The target was a Clostridium protein annotated as DNA mismatch repair protein MutT. Its binding site spread across strands, loops and helical segments, mixing nonpolar side chains with charged ones.

Target sequence: MKQMIFGEKLKDKEYTDRIGAYGLIFQNHKIAVIKLPVGYFLPGGGVEKGESHEQCLKREFMEELGCTINIKDFVCIGSSYHFGRRFNKYIHSIGNFYLADSLKKVSEPTERDHQLVWLNVEEAHNKMFLDHQAWAIKQGYIFLKNLNNNKN

Starting minibinder, 65 residues: MSEEVKKLSREDKILILERALDLAESKAMVPARARRILLQFGKDTKTREASIKTMKELIAELRAQ

A model of the two together, with the target as the first chain:
Amino acid sequence: MKQMIFGEKLKDKEYTDRIGAYGLIFQNHKIAVIKLPVGYFLPGGGVEKGESHEQCLKREFMEELGCTINIKDFVCIGSSYHFGRRFNKYIHSIGNFYLADSLKKVSEPTERDHQLVWLNVEEAHNKMFLDHQAWAIKQGYIFLKNLNNNKN
Amino acid sequence: MSEEVKKLSREDKILILERALDLAESKAMVPARARRILLQFGKDTKTREASIKTMKELIAELRAQ
């Protein structure tokens, strides 16, 4: 299992853990990402009380994109220490990254400012706003290549 | 030079820089989009510490407009 931590826990600050689940969907050397006014992000979000990661991912893809997905392999854990300006709290984000496929739009998303964009893997890595998500894109791409090589 | 950054509104630039400042002050990597905005305004981006200083300066300059 691959795991990496980004940023540093600041001395004398109280941190709130936030567990999230995110999808890595590769197709034709491209990855599905979400464009927001502030930047580019992987689809996914915070795991809610009583949810599995699978339930979280299915819910988030419906809310953000109006899409269903098929969840595949667990790839890695990437975490980040940062200040959550929106909540006025220091956050320890713990991201769980999964391969997924079969992205299919089935409804209108409730979060209409989320734009689905397909980027080549290097461009997506370079454009990610969050460093742990950028790292996870590379881990997922390596993981996918290794799966394909092992089948041959 | 990134033309996408040149097209951003003043408000969007401030939003991006504020989010990037929160990350950089927690010793995370400065997002590329924030670094490109700094470079558009000729600001020093050589180190994280320099980027923090110049992000604060540019936010203040943009708000004063």

The binder's second helix supplied most of the starting contacts. It lay against target Val38, His82, Phe83, Phe129 and Leu130 and presented acidic side chains to target Arg85. The following loop met target Glu8 and Asp131, while the first and third helices reached target Lys35 and Pro37, respectively.

All structures and binding changes described here were computed predictions, not measurements. Each mutant was built on the best design so far, called the baseline, and compared with it.

The first mutant, p.Glu18Asp, was predicted to underperform the baseline. In the binder's second helix, Glu18 had rested against target Arg85 and hydrogen-bonded to it through its own backbone. Aspartate kept the charge on a shorter side chain, yet the mutant could not be placed reliably, suggesting that negative charge alone was not enough.

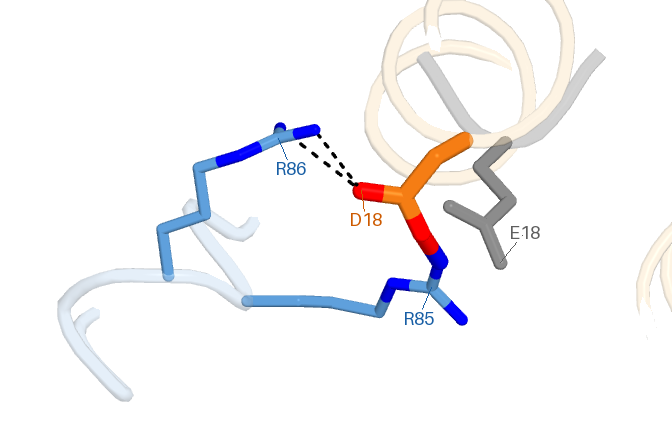
The p.Glu18Asp mutation near target Arg85 and Arg86, with the old side chain gray, the new one orange and target residues blue. Throughout, dashed lines are the polar contacts of just the one model drawn; the description keeps to bonds found in a majority of the models.

In the p.Ser26Thr mutant, modelled binding was weaker than in the baseline. Binder Ser26, at the end of the second helix, had touched target His82 and shared a backbone hydrogen bond with target Glu8. No dependable pose emerged with threonine, whose extra methyl group may have crowded this close approach.

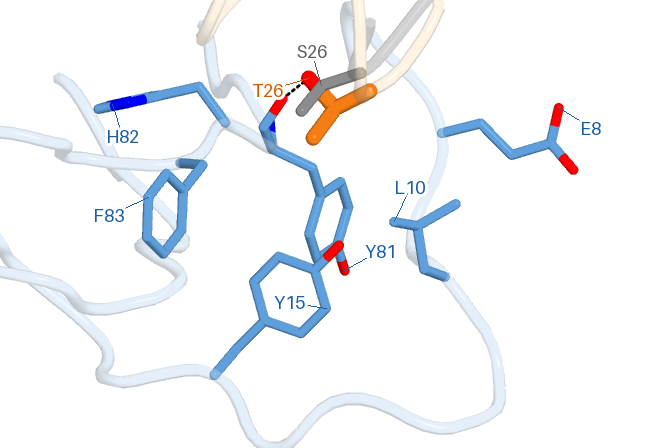
The p.Ser26Thr mutation beside target Glu8, His82 and Phe83.

With p.Ser26Leu, predicted binding also got worse. Leucine offered more nonpolar surface to target His82, but the binder's placement was again uncertain. Both larger replacements had fared poorly, which suggested that there was little spare room where the two backbones met.

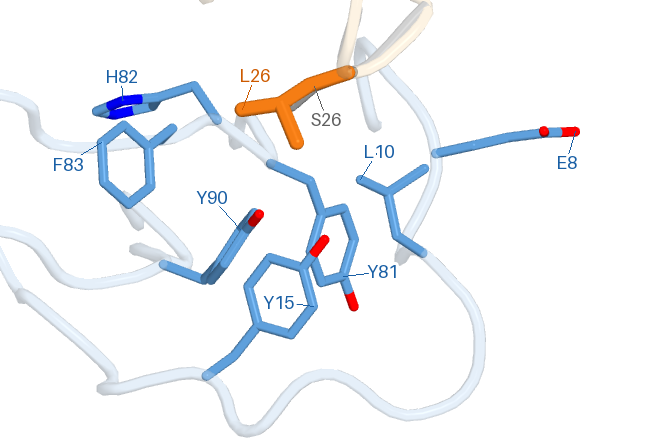
The p.Ser26Leu mutant laid onto the earlier pose, near target Glu8, His82 and Phe83.

The p.Leu15Glu mutation outperformed the baseline in the prediction and was carried forward. Leucine in the binder's second helix had leaned on target Val38, and glutamate did the same. A charged tip may have suited a partly exposed position, but the contacts did not explain the gain.

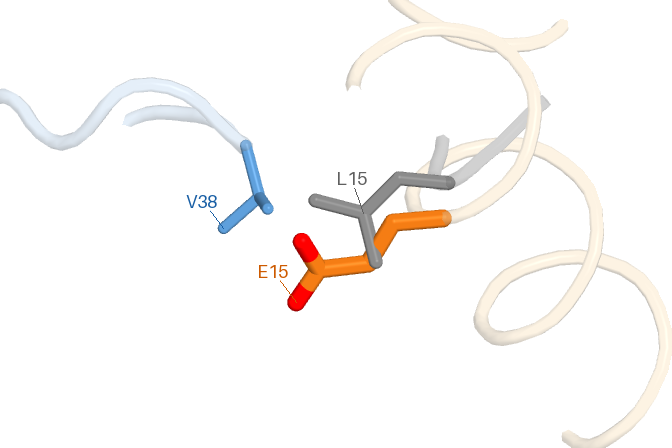
The p.Leu15Glu mutation next to target Val38.

In the p.Glu4His mutant, computed binding was far weaker than in the new baseline. There, Glu4 of the binder's first helix had hydrogen-bonded to target Tyr40. Histidine, a mostly neutral ring, was probably a poor substitute for the carboxylate, although no trustworthy pose was available to confirm this.

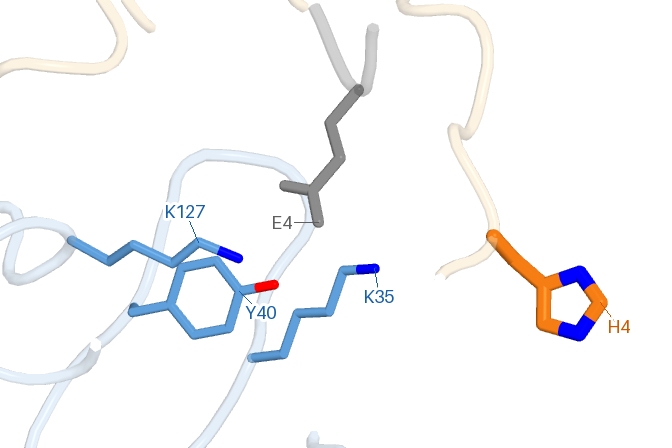
The p.Glu4His mutant laid onto the earlier pose, near target Lys35, Tyr40 and Lys127.

When it came to p.Glu18Val, predicted binding got worse. Binder Glu18 had lain against target Arg85, whereas the valine mutant had no well-defined placement. Valine is short and branches close to the backbone, so it may have lacked reach or unsettled the helix.

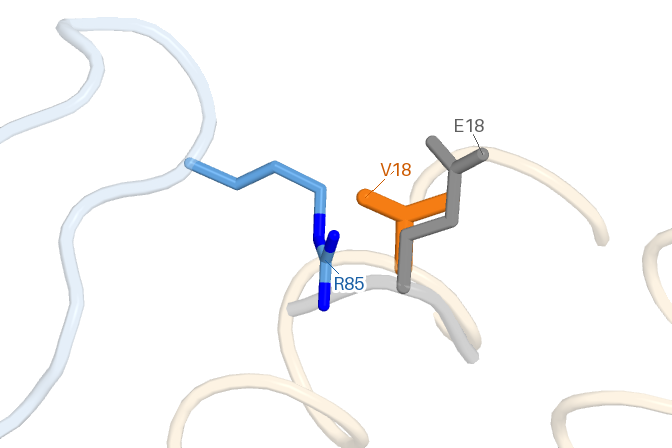
The p.Glu18Val mutation beside target Arg85.

The p.Leu23Asn mutant was predicted to fall far below the baseline. From the binder's second helix, Leu23 had nestled against target His82, Phe129 and Leu130. Asparagine left the pose unresolved. It is similar in size but polar, and burying its amide in this largely nonpolar patch would probably have been costly.

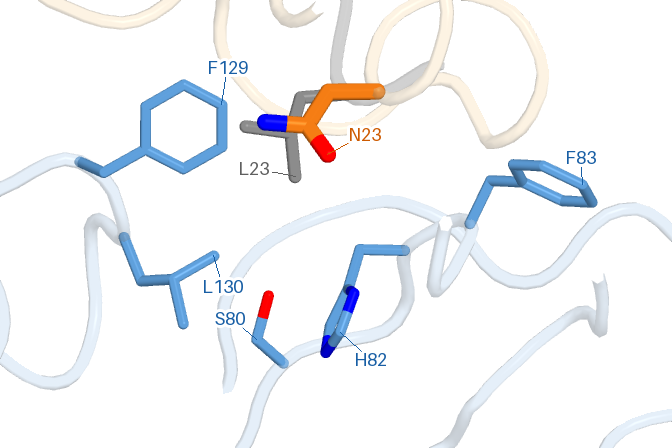
The p.Leu23Asn mutation among target His82, Phe129 and Leu130.

In the p.Arg33Lys mutant, binding was expected to be weaker than in the baseline. Arg33, in the binder's third helix, had hydrogen-bonded to the backbone of target Pro37 and lain along target Val38 and Gly39. Lysine preserved the charge and the hydrogen bond but lost the packing, pointing to a role for arginine's broad, flat tip.

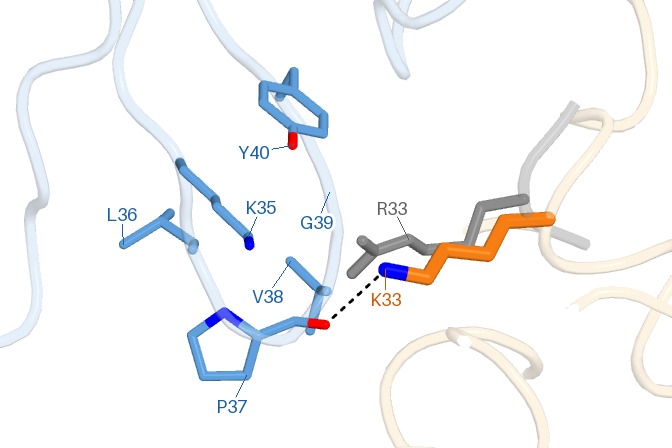
The p.Arg33Lys mutation near target Pro37, Val38 and Gly39.

With p.Ile16Thr, predicted binding got far better, and the mutant became the baseline. Threonine in the binder's second helix touched target Val38, as isoleucine had. The new contacts lay elsewhere: binder Leu8 and Asp12 met target Pro37, and binder Met29 met target Leu130. The smaller side chain may have let the binder settle closer.

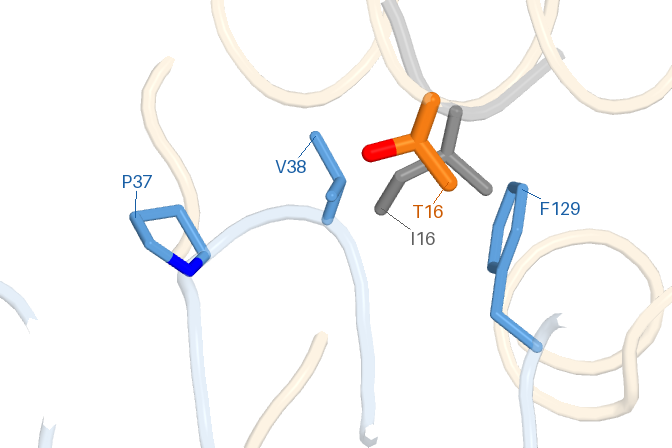
The p.Ile16Thr mutation beside target Pro37, Val38 and Phe129.

The p.Met29Phe mutation underperformed this baseline by a wide computed margin. In the binder's loop, Met29 had contacted target Leu130 and Asp131, its backbone hydrogen-bonding to the latter. Phenylalanine kept all of this and also reached target Phe129, so the contacts left the decline unexplained.

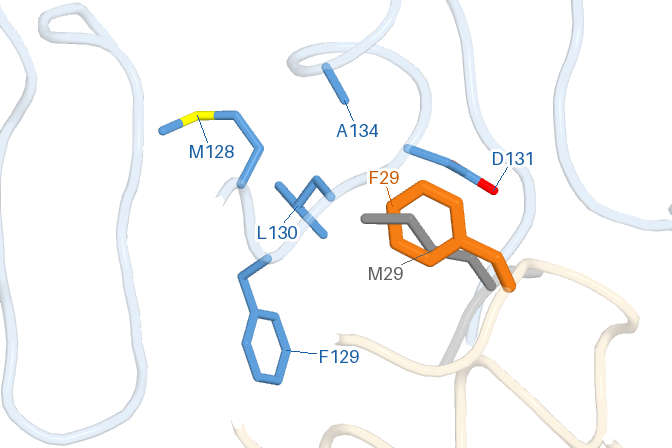
The p.Met29Phe mutation near target Phe129, Leu130 and Asp131.

In the p.Glu18Gln mutant, modelled binding was far weaker than in the baseline. Glutamine still touched target Arg85, but the backbone hydrogen bond that binder Glu18 made to it in this baseline disappeared, as did the contact between binder Met29 and target Leu130. Binder Glu4 gained a salt bridge to target Lys127, and binder Arg19 no longer sat near the like-charged target Arg86, but these changes apparently did not compensate.

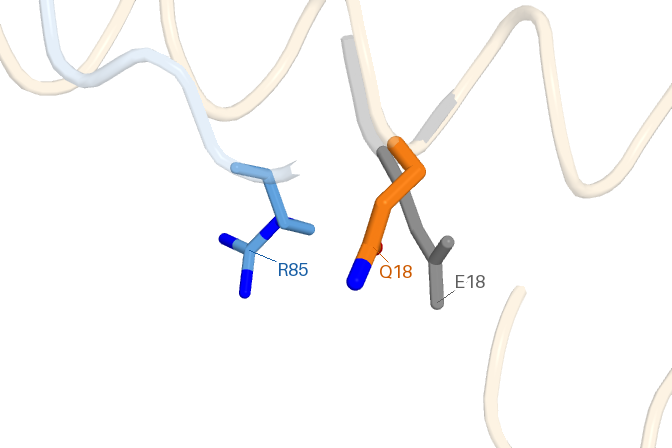
The p.Glu18Gln mutation beside target Arg85.

As for p.Glu18Lys, predicted binding got far worse, and no reliable pose remained. Lysine put a positive charge where binder Glu18 had met target Arg85, making repulsion a plausible cause.

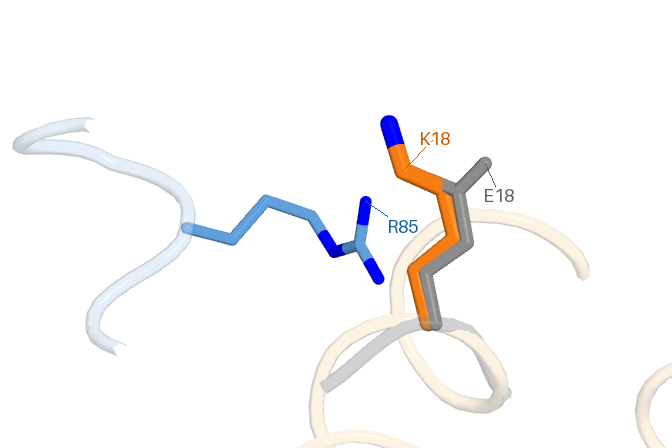
The p.Glu18Lys mutant laid onto the earlier pose, beside target Arg85.

Tried again on the current baseline, p.Glu4His fell far short in the prediction. Binder Glu4 had formed a salt bridge with target Lys35 and a hydrogen bond with target Tyr40. Histidine touched and hydrogen-bonded to that lysine but kept neither original interaction, and binder Met1 lost contact with target Lys127. The carboxylate seemed important in this arrangement.

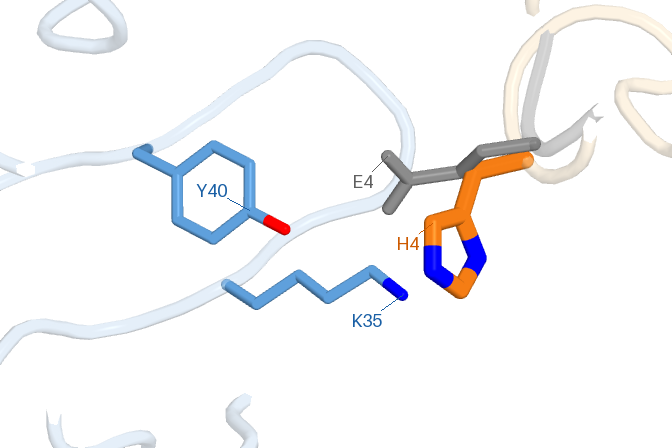
The p.Glu4His mutation near target Lys35 and Tyr40.

In the p.Lys27Tyr mutant, computed binding was much weaker than in the baseline. Lys27, in the binder's loop, had lain against target Glu8 and formed a salt bridge with it. Tyrosine could not supply the positive charge, which may be why the mutant found no convincing placement.

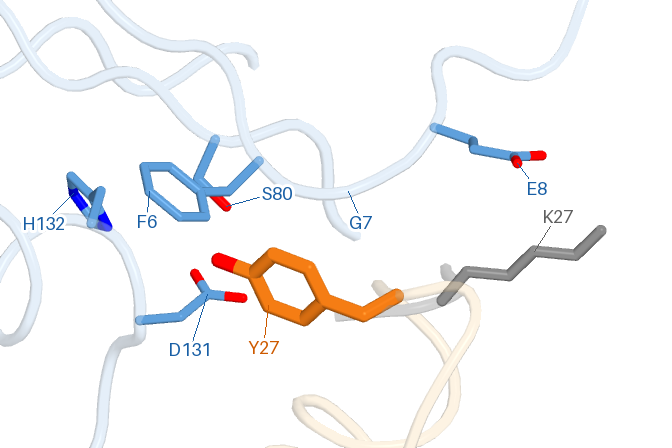
The p.Lys27Tyr mutant laid onto the earlier pose, near target Phe6, Gly7 and Glu8.

With p.Gln40Arg, predicted binding improved greatly, and the mutation was kept. Gln40, in the binder's third helix, had made no consistent target contact, whereas arginine hydrogen-bonded to the backbone of target Pro37 and Val38. Its long side chain and hydrogen-bond donors are well suited to exposed carbonyls.

The pose also shifted. Binder Arg19 gained contact with target Val38, while binder Leu21 touched target Arg85 and binder Glu25 formed a salt bridge with it. Meanwhile, binder Met1 left target Lys127, and binder Glu4 released target Lys35 and Tyr40. The gain probably reflected this whole rearrangement as well as the new hydrogen bonds.

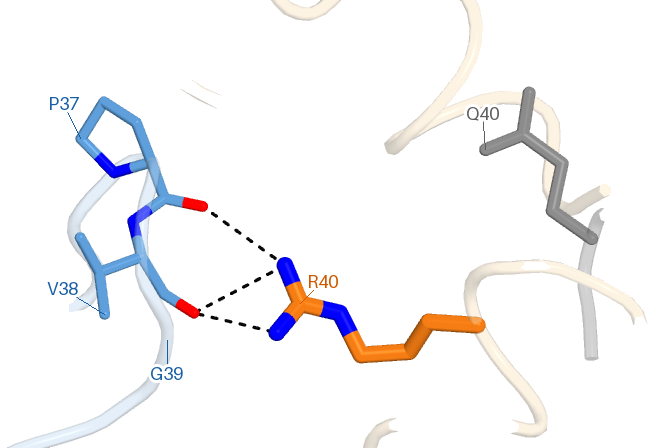
The p.Gln40Arg mutation near target Pro37, Val38 and Gly39, with the old binder laid onto the new pose.

The p.Glu18Tyr mutant was predicted to roughly match the new baseline and was not kept. Like glutamate, tyrosine rested against target Arg85, although binder Leu21 lost its contact there. An aromatic ring can pair well with arginine, and the salt bridge from binder Glu25 may have made a charge at position 18 less necessary.

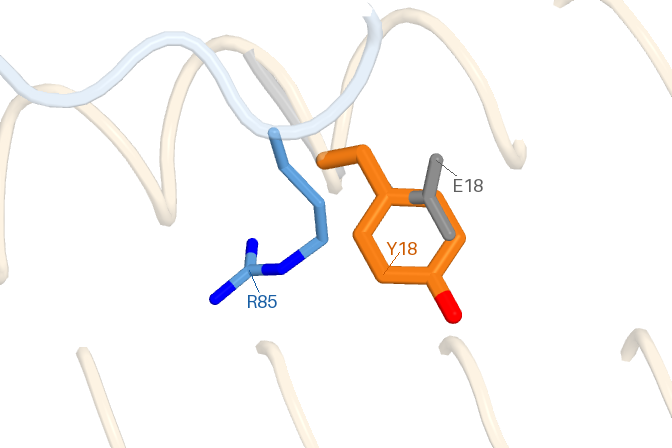
The p.Glu18Tyr mutation beside target Arg85.

In the p.Glu15Leu mutant, modelled binding was about as strong as in the baseline, which stayed unchanged. The restored leucine retained the contact with target Val38 and added target Arg86, and binder Asp22 met target Gly84. However, binder Arg19 left target Val38, and binder Arg40 lost its hydrogen bond to target Pro37. Glutamate's earlier advantage seemed to depend on the surrounding design.

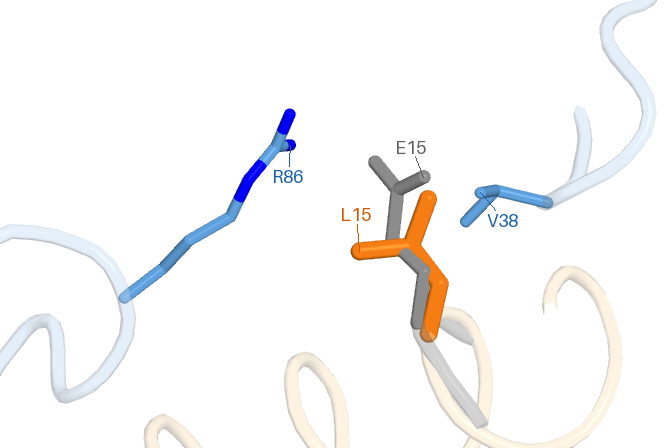
The p.Glu15Leu mutation near target Val38 and Arg86.

When it came to p.Arg36Tyr, predicted binding got far worse. Arg36, in the binder's third helix, had touched and hydrogen-bonded to target Asn126. A stiff ring perhaps could not reproduce that flexible reach, though the pose was too uncertain to tell.

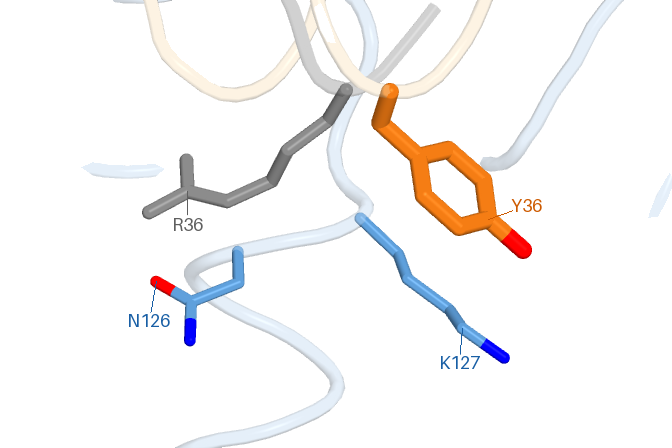
The p.Arg36Tyr mutation near target Asn126 and Lys127.

The p.Arg19Met mutant came out about level with the baseline in the prediction and was not adopted. Methionine in the binder's second helix covered target Val38 and Phe129 as arginine had, although binder Arg40 lost its hydrogen bond to target Pro37. Position 19 thus appeared to contribute more through its long nonpolar stretch than through charge.

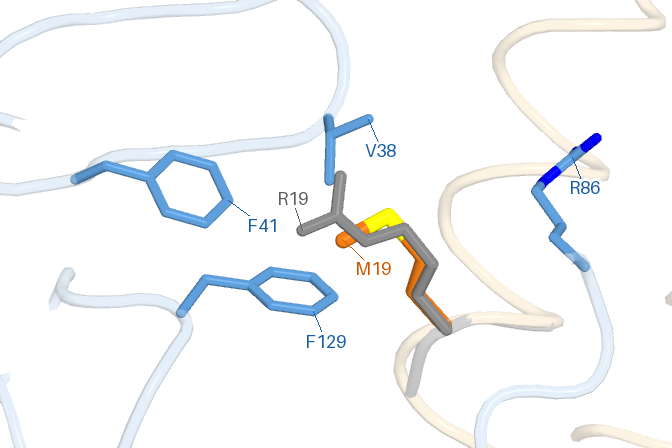
The p.Arg19Met mutation among target Val38, Phe41, Arg86 and Phe129.

The best design overall carried p.Leu15Glu, p.Ile16Thr and p.Gln40Arg. Its interface was confidently modelled, and its predicted binding was far better than that of the starting design.

Final sequence: MSEEVKKLSREDKIETLERALDLAESKAMVPARARRILLRFGKDTKTREASIKTMKELIAELRAQ

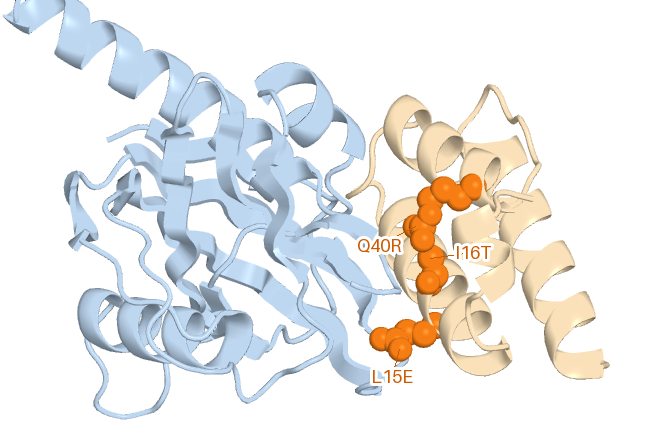
The final complex, with the target pale blue, the binder pale orange and the side chains that differ from the start as orange spheres.

For this target, the predictions favored a second helix with a nonpolar center and charged flanks. Binder Leu23 covered target His82, Phe129 and Leu130, while a long side chain at binder position 19, arginine or methionine, spanned target Val38 and Phe129. Smaller residues were preferred at two binder positions: threonine over isoleucine at 16, and serine over threonine or leucine at 26. Binder Asp22 and Glu25 paired with target Arg85, though neither was mutated, and binder Lys27 paired with target Glu8. Binder position 15 ultimately accepted either glutamate or leucine.

On the binder's third helix, the predictions favored arginines able to reach polar groups. In the final pose, binder Arg40 bonded to the backbone of target Pro37 and Val38, and binder Arg36 held target Asn126. Binder Arg33, tested only in an earlier arrangement, now engaged target Asp131 and the backbone of target His125, Asn126 and Met128.

The predictions argued against giving the binder asparagine at 23, lysine at 33, or the aromatic residues tried at 27, 29 and 36. They also disfavored histidine at 4 and aspartate, valine, glutamine or lysine at 18, where glutamate and later tyrosine served. Those losses at 4 and 18 all preceded the shift in pose, so such preferences deserve another look whenever the binder moves.